# Editing an antibody against a WYL domain-containing protein

The target is a WYL domain-containing protein from *Crateriforma*, possibly a single domain of it. Its modelled site consists mostly of strands, with adjoining loops and helices, and mixes charged side chains with nonpolar ones.

Target sequence: MTERELKRMRSLLMKASDPDRYAARIQYIDADGKVTDRIISPIRMTTPTTVRALCLQREEVRQFRLASIRTIELVPAHEVTMGRESEW

Starting antibody Fv: VH: EVQLVESGGGLVQPGGSLRLSCAASGYIFSDDEMHWVRQAPGKGLEWIGGINPGGDYTIFSPKFKGRFTISADTSKNTAYLQMNSLRAEDTAVYYCARESDTPPFAYWGQGTLVTVSS VL: DIQMTQSPSSLSASVGDRVTITCRASSSDYRLVVHWYQQKPGKAPKLLIYSTSRLQSGVPSRFSGSRSGTDFTLTISSLQPEDFATYYCQQDLSTSTFGQGTKVEIK

This is the structural model for those sequences.
Amino acid sequence: MTERELKRMRSLLMKASDPDRYAARIQYIDADGKVTDRIISPIRMTTPTTVRALCLQREEVRQFRLASIRTIELVPAHEVTMGRESEW
Amino acid sequence: EVQLVESGGGLVQPGGSLRLSCAASGYIFSDDEMHWVRQAPGKGLEWIGGINPGGDYTIFSPKFKGRFTISADTSKNTAYLQMNSLRAEDTAVYYCARESDTPPFAYWGQGTLVTVSS
Amino acid sequence: DIQMTQSPSSLSASVGDRVTITCRASSSDYRLVVHWYQQKPGKAPKLLIYSTSRLQSGVPSRFSGSRSGTDFTLTISSLQPEDFATYYCQQDLSTSTFGQGTKVEIK
Repeated sequence: MTERELKRMRSLLMKASDPDRYAARIQYIDADGKVTDRIISPIRMTTPTTVRALCLQREEVRQFRLASIRTIELVPAHEVTMGRESEW
Repeated sequence: EVQLVESGGGLVQPGGSLRLSCAASGYIFSDDEMHWVRQAPGKGLEWIGGINPGGDYTIFSPKFKGRFTISADTSKNTAYLQMNSLRAEDTAVYYCARESDTPPFAYWGQGTLVTVSS
Repeated sequence: DIQMTQSPSSLSASVGDRVTITCRASSSDYRLVVHWYQQKPGKAPKLLIYSTSRLQSGVPSRFSGSRSGTDFTLTISSLQPEDFATYYCQQDLSTSTFGQGTKVEIK
């Protein structure tokens, strides 16, 4: 992962960290090498290459390695938080 | 097996300084955050701050920023809490606790007592 | 910084009672999760519930956690003699904050 790619990833994660406006849809490579689709709400960077985020499908806060994110896309918060609110 | 052992507590005069250590074993030290939590006698738990040793990244309760610092030495698998300008109100048992993804904060040390008294 | 207001500060209950302890967060952020701890005198806190509603391994199923809006609740469905302890909630969204604690005394 190049420094340019890393900076772009951090910028998108920062934008997605506004829970009133966005979440991030990612393709994430898990420990088994399998690609999984996740919707995350980033909270904070924990290192220059890892981010703490809520995974909305799993309702878990965990660390995500930026190098394991294959794709990232901003998603309007309204589209994902509506399902979350019904589970409260 | 995950094990956390605090040390460095003791009696110190007001205005003094003390460095606490948290020796960690049984996991990859640089992968998880280490946090410091204190508890004054007969009082509740109070979060001080944490560090990710892999990135040397710290986060603090606003109450403690400036007087306390947190550091880590990955070659020794040890986190440190440096406490300066100590006051009587800093008398407490100091715990370290590991935050991993699942479950977070499942492992705590036994605590080390710091007494700030004339 | 997110405040957690825990109530009650203490309670007395009998074996078999249903006990509820509440923490109210000063933030409505949906990403908030709360962890619950049991602490006995002279011991480190023991994790009971994490991420609001997930039961920690080895913890009896009489303990449960839930959320409604900004209120987070720990429930003990049938209080046992070994549940005499102090209980704390903790939020850890970005920084972390504990509630003030609830001392549970068995009558």

Every structure and outcome here reflects a computed view of the interface rather than a laboratory measurement. Numbering runs sequentially along each chain. Each variant is compared with the current lead, initially the starting antibody.

## 1. Heavy-chain Asn52 and Glu99

Changing heavy-chain asparagine 52 to alanine and glutamate 99 to tyrosine is predicted to be strongly affinity-lowering. In the current lead, Asn52 rests against target Thr47 and Glu99 forms a salt bridge with target Arg52. The variant cannot be placed reliably on the target, so neither edit can be singled out. Both are dropped.

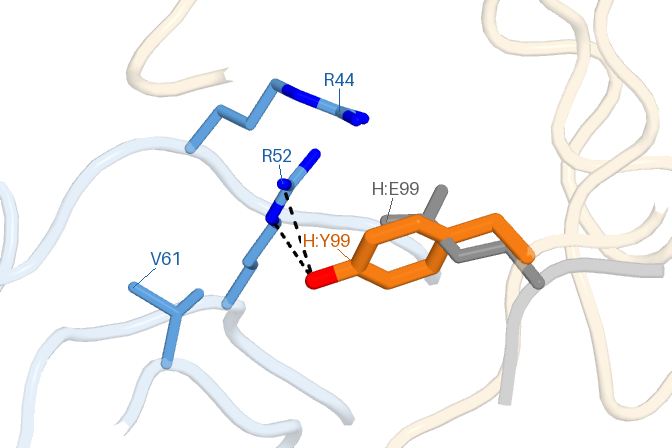
Heavy-chain glutamate 99 (gray) to tyrosine (orange), with target Arg44, Arg52 and Val61 (blue). The close-ups each come from a single predicted structure, whose polar contacts are dashed; the text follows the consensus of the predictions, so the two can differ.

## 2. Heavy-chain Asp32 and Glu33

Heavy-chain aspartate 32 to arginine with glutamate 33 to leucine seems inconsequential for predicted binding. Position 33 trades a salt bridge with target Arg44 for packing against target Thr46, while position 32 remains peripheral. Gains and losses, here and elsewhere, may cancel. The current lead stays.

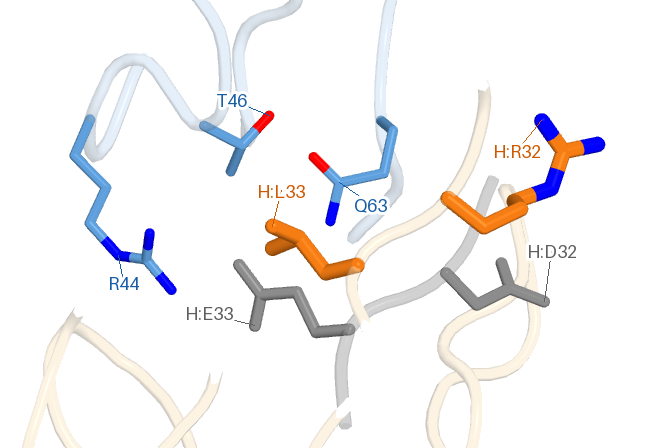
Heavy-chain aspartate 32 to arginine and glutamate 33 to leucine, with target Arg44, Thr46 and Gln63.

## 3. Heavy-chain Asp31 and Tyr57

For heavy-chain aspartate 31 to glycine with tyrosine 57 to phenylalanine, the computed verdict is inconsequential. Position 31 hydrogen-bonds to target Gln63 through its backbone, which glycine preserves. The ring at 57 extends its contact from target Thr46 to the whole stretch from Met45 to Pro48, without net benefit. Neither edit is kept.

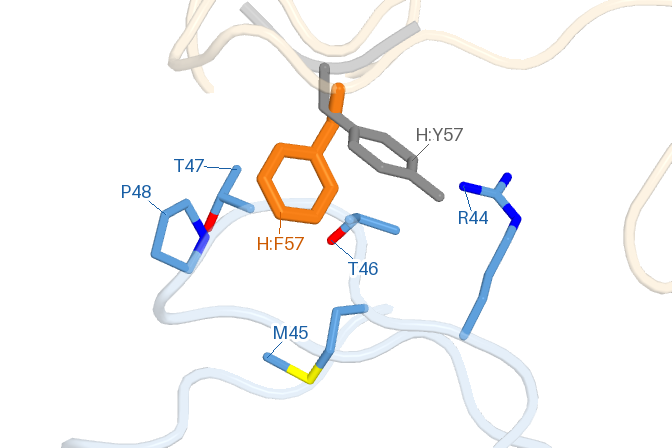
Heavy-chain tyrosine 57 to phenylalanine, with target Arg44 through Pro48.

## 4. Heavy-chain Thr102

Heavy-chain threonine 102 to arginine is predicted to be affinity-enhancing. Threonine only grazes target Glu60, whereas the longer, positive arginine forms a salt bridge with it and lies against target Arg62. Heavy-chain Asp101 also gains a salt bridge to that arginine. These gains plausibly outweigh repulsion from target Arg58 and Arg62. The variant becomes the current lead.

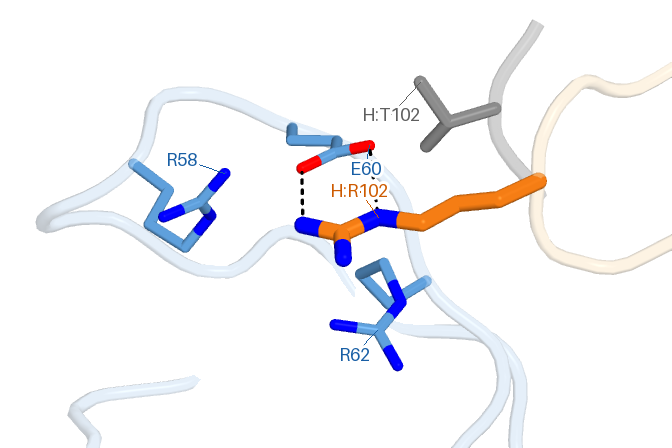
Heavy-chain threonine 102 to arginine, with target Arg58, Glu60 and Arg62.

## 5. Light-chain Tyr30

Light-chain tyrosine 30 to proline appears unfavorable to predicted binding. This CDR-L1 tyrosine hydrogen-bonds to target Ser41 and nestles among target residues including Pro19, Leu54 and Leu56. Proline reaches only Pro19, probably leaving this largely nonpolar patch poorly covered. Tyrosine stays.

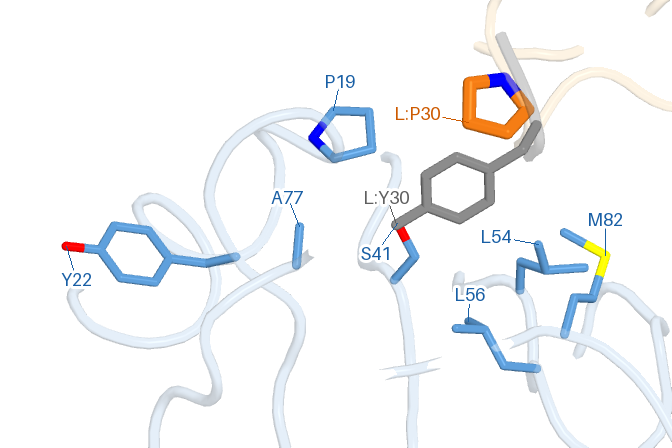
Light-chain tyrosine 30 to proline, with target Pro19, Ser41, Leu54 and Leu56.

## 6. Heavy-chain Asn52 and light-chain Ser94

For heavy-chain asparagine 52 to histidine with light-chain serine 94 to isoleucine, the computed verdict is beneficial. Histidine replaces a hydrogen bond to the target's Thr46 backbone with packing against Thr46 and Thr47. Ile94 only brushes target Ile43 and Arg44. The ring may suit the threonine surface, but the two edits' contributions cannot be separated. Both enter the current lead.

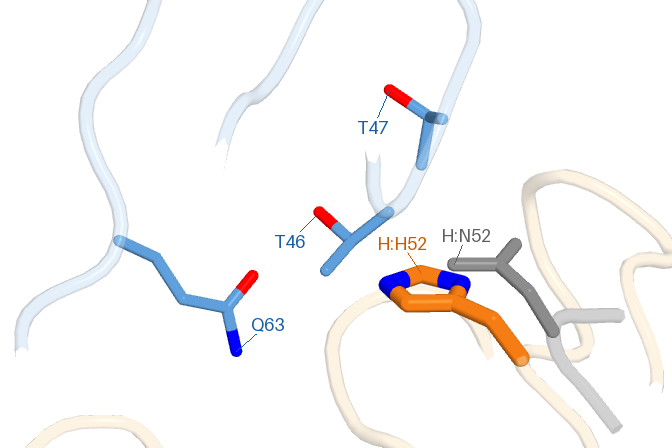
Heavy-chain asparagine 52 to histidine, with target Thr46, Thr47 and Gln63.

## 7. Heavy-chain Asp101

Heavy-chain aspartate 101 to glutamate is modelled as affinity-lowering. The salt bridge with target Arg62 survives, but this CDR-H3 residue no longer packs against target Gln63 or hydrogen-bonds to its backbone. Since the charge is unchanged, the extra methylene probably spoils the fit. Aspartate stays.

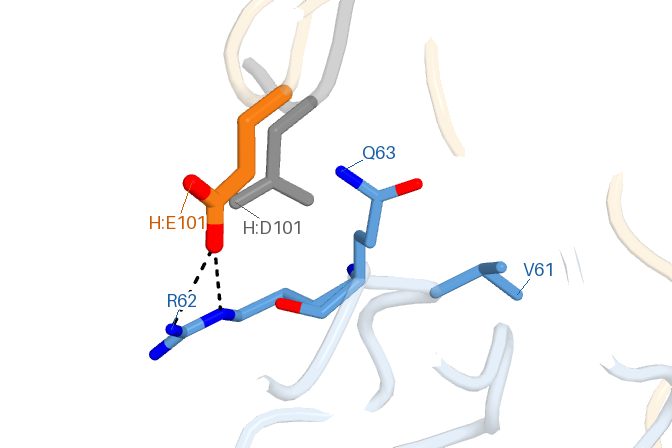
Heavy-chain aspartate 101 to glutamate, with target Val61, Arg62 and Gln63.

## 8. Heavy-chain His52 and Arg102

Heavy-chain histidine 52 to asparagine with arginine 102 to aspartate seems highly unfavorable to predicted binding. Asn52 still lies against target Thr46 and Thr47, but Asp102 loses the salt bridge to target Glu60 and finds no lasting partner. Repulsion between the two acids is plausible, although the edit at 52 may contribute. Both edits are dropped.

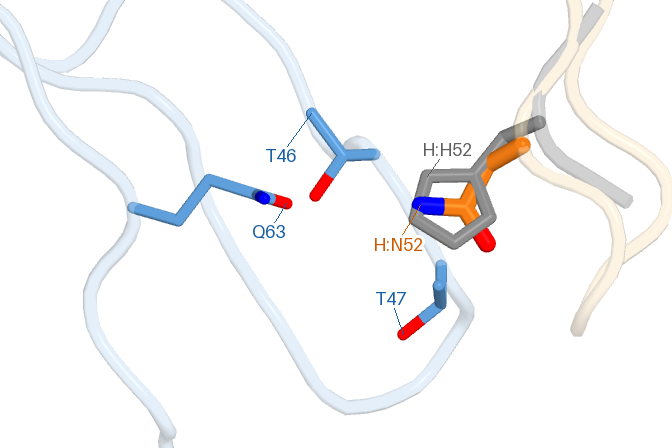
Heavy-chain histidine 52 to asparagine, with target Thr46, Thr47 and Gln63.

## 9. Heavy-chain Arg102 and light-chain Ser53

For heavy-chain arginine 102 to threonine with light-chain serine 53 to asparagine, the computed verdict is inconsequential. Position 53 has no stable target contact either way. Thr102 gives up the salt bridge to target Glu60, while heavy-chain Asp31 and His52 gain hydrogen bonds to target Gln63 that may compensate. Arginine's advantage thus appears to depend on context. The current lead stays.

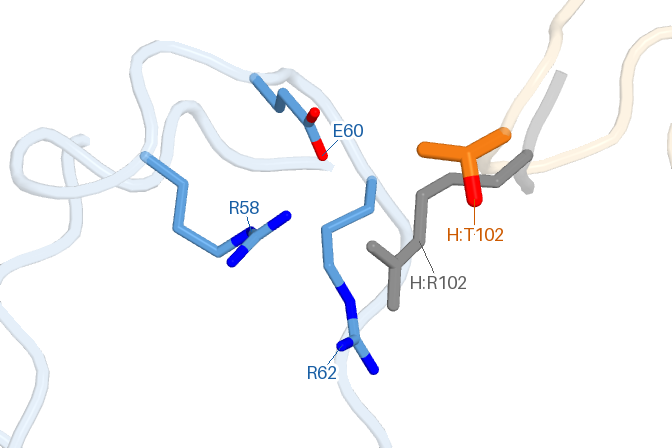
Heavy-chain arginine 102 to threonine, with target Arg58, Glu60 and Arg62.

## 10. Heavy-chain Gly55 and light-chain Asp92

Heavy-chain glycine 55 to glutamate with light-chain aspartate 92 to asparagine is predicted to be affinity-enhancing. Glu55 settles against target Thr47, which glycine hardly reaches. Asn92 keeps its backbone hydrogen bond to target Arg52 and replaces the salt bridge with another hydrogen bond.

Heavy-chain Glu99 also loses its salt bridge to that arginine, while heavy-chain Tyr57 gains hydrogen bonds to the target. Neutral partners apparently suffice for target Arg52, though neither edit alone can take the credit. Both join the current lead.

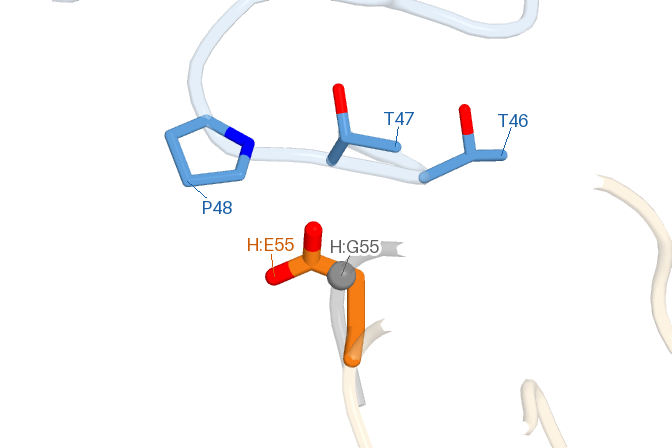
Heavy-chain glycine 55 to glutamate, with target Thr46, Thr47 and Pro48.

## 11. Heavy-chain Ile28 and Tyr57

Heavy-chain isoleucine 28 to threonine with tyrosine 57 to valine seems to leave predicted binding about the same. Neither residue at 28 engages the target steadily. Valine loses tyrosine's hydrogen bonds to target Arg44 and the Thr46 backbone, suggesting that they are dispensable. Neither edit is kept.

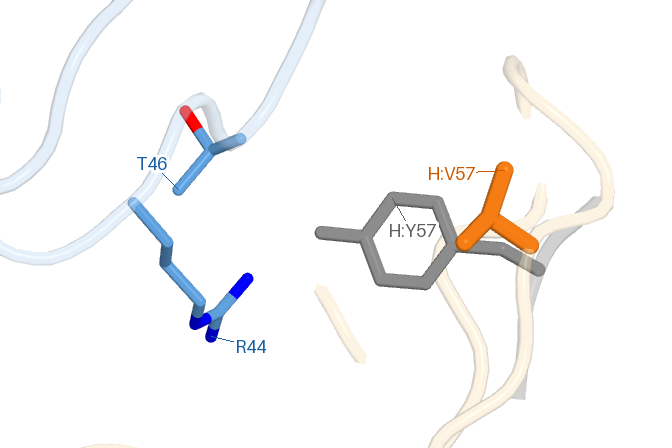
Heavy-chain tyrosine 57 to valine, with target Arg44 and Thr46.

## 12. Heavy-chain Tyr57

For heavy-chain tyrosine 57 to valine alone, the computed verdict is inconsequential. The same hydrogen bonds disappear, so the edit at 28 is unlikely to be masking a penalty in variant 11. Restored contacts, heavy-chain His52 with target Thr47 and heavy-chain Glu99 with target Arg52, may offset the loss. The current lead stays.

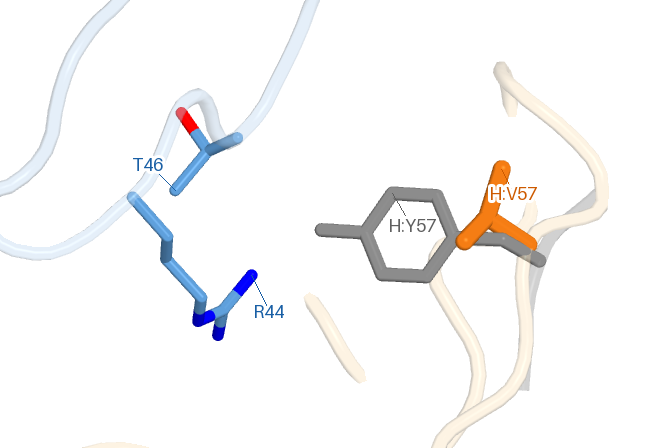
Heavy-chain tyrosine 57 to valine as a single edit, with target Arg44 and Thr46.

## 13. Heavy-chain Ser100 and light-chain Arg54

Heavy-chain serine 100 to threonine with light-chain arginine 54 to histidine is modelled as affinity-lowering. Position 100 only skims target Gln63 in either form. Histidine, usually uncharged, keeps the hydrogen bond to the target's Arg58 backbone but loses the salt bridge with target Glu60. That loss is a plausible cause, though contacts also shift elsewhere and neither edit is tested alone. Both are dropped.

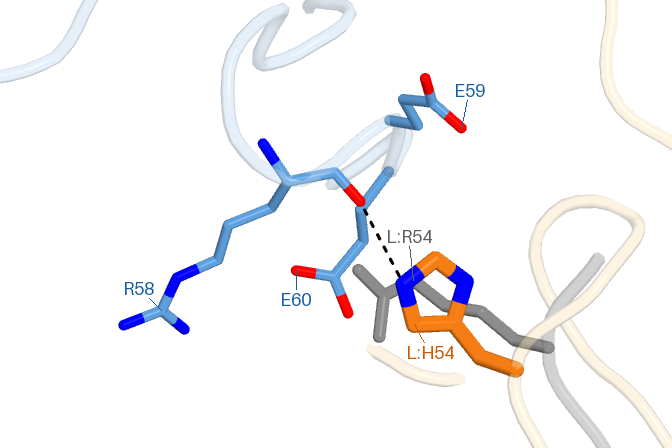
Light-chain arginine 54 to histidine, with target Arg58, Glu59 and Glu60.

## 14. Light-chain Tyr30

Light-chain tyrosine 30 to tryptophan appears highly unfavorable to predicted binding. In the current lead, tyrosine fits among target Pro19, Leu54, Leu56, Thr81 and Trp88 and hydrogen-bonds to target Ser41. Tryptophan lacks the hydroxyl and may be too bulky, but the variant yields no reliable placement to check this against. Tyrosine stays.

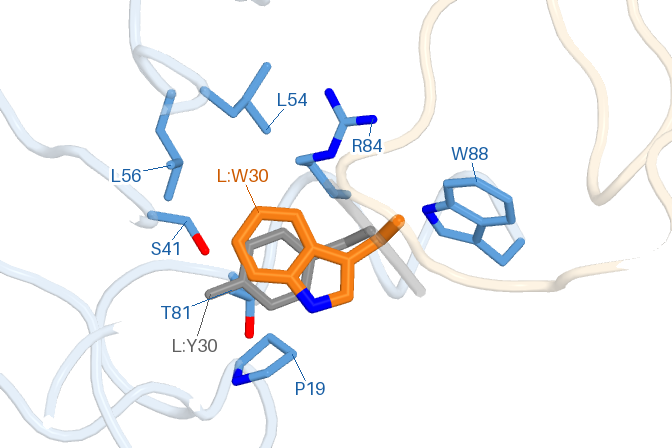
Light-chain tyrosine 30 to tryptophan, with target Pro19, Ser41, Leu54, Leu56 and Trp88.

## 15. Heavy-chain Tyr57 and light-chain Tyr50

For heavy-chain tyrosine 57 to lysine with light-chain tyrosine 50 to arginine, the computed verdict is detrimental. Framework position 50 turns a glancing contact with target Glu60 into a salt bridge. However, Lys57 loses tyrosine's hydrogen bonds, and heavy-chain Asp101 loses its packing against target Arg62 and Gln63. Since valine is tolerated at 57, the added positive charges or the disturbance at Asp101 are likelier causes than the missing ring. Neither edit is kept.

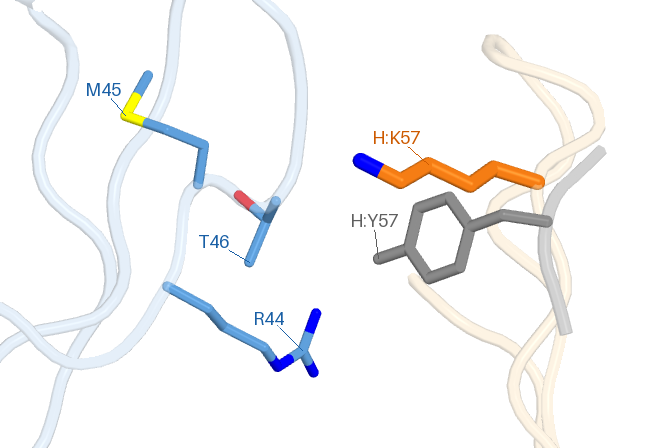
Heavy-chain tyrosine 57 to lysine, with target Arg44, Met45 and Thr46.

## The resulting design and what the target wants

Variant 10 is the overall best, with predicted binding far better than the starting antibody's. It carries heavy-chain His52, Glu55 and Arg102, and light-chain Asn92 and Ile94.

Final sequence: VH: EVQLVESGGGLVQPGGSLRLSCAASGYIFSDDEMHWVRQAPGKGLEWIGGIHPGEDYTIFSPKFKGRFTISADTSKNTAYLQMNSLRAEDTAVYYCARESDRPPFAYWGQGTLVTVSS VL: DIQMTQSPSSLSASVGDRVTITCRASSSDYRLVVHWYQQKPGKAPKLLIYSTSRLQSGVPSRFSGSRSGTDFTLTISSLQPEDFATYYCQQNLITSTFGQGTKVEIK

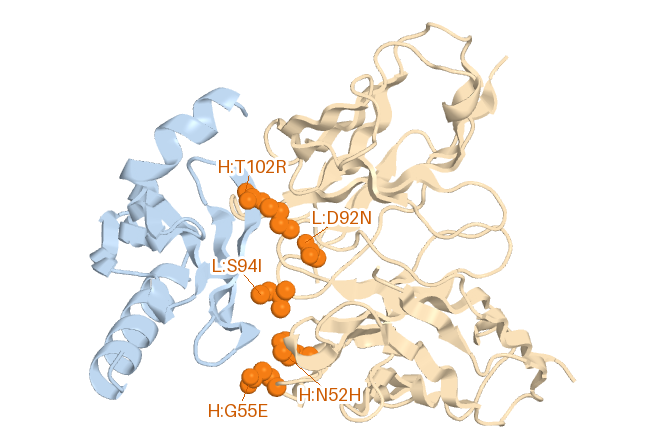
The final complex, with the target pale blue, the antibody pale orange and the changed side chains as orange spheres.

The predictions favor tyrosine at light-chain 30, covering the nonpolar patch around target Leu54 and Leu56 while bonding to target Ser41. Beside it, light-chain Arg31 hydrogen-bonds to the target's backbone, although no edit tests it. They also favor a short acid, aspartate, at heavy-chain 101 against target Arg62 and Gln63. Target Glu60 appears best served by arginine at light-chain 54 and, depending on context, at heavy-chain 102.

Heavy-chain His52 and Glu55, facing target Thr46 and Thr47, are favored alongside light-chain Ile94 and Asn92, respectively. Heavy-chain 57 is permissive, accepting valine or phenylalanine.

The predictions disfavor proline or tryptophan at light-chain 30 and glutamate at heavy-chain 101. Paired edits also suggest caution with tyrosine at heavy-chain 99, aspartate at heavy-chain 102, histidine at light-chain 54, and added positive charge at heavy-chain 57 and light-chain 50. Across this site, they favor side chains that fit in length and shape as well as charge.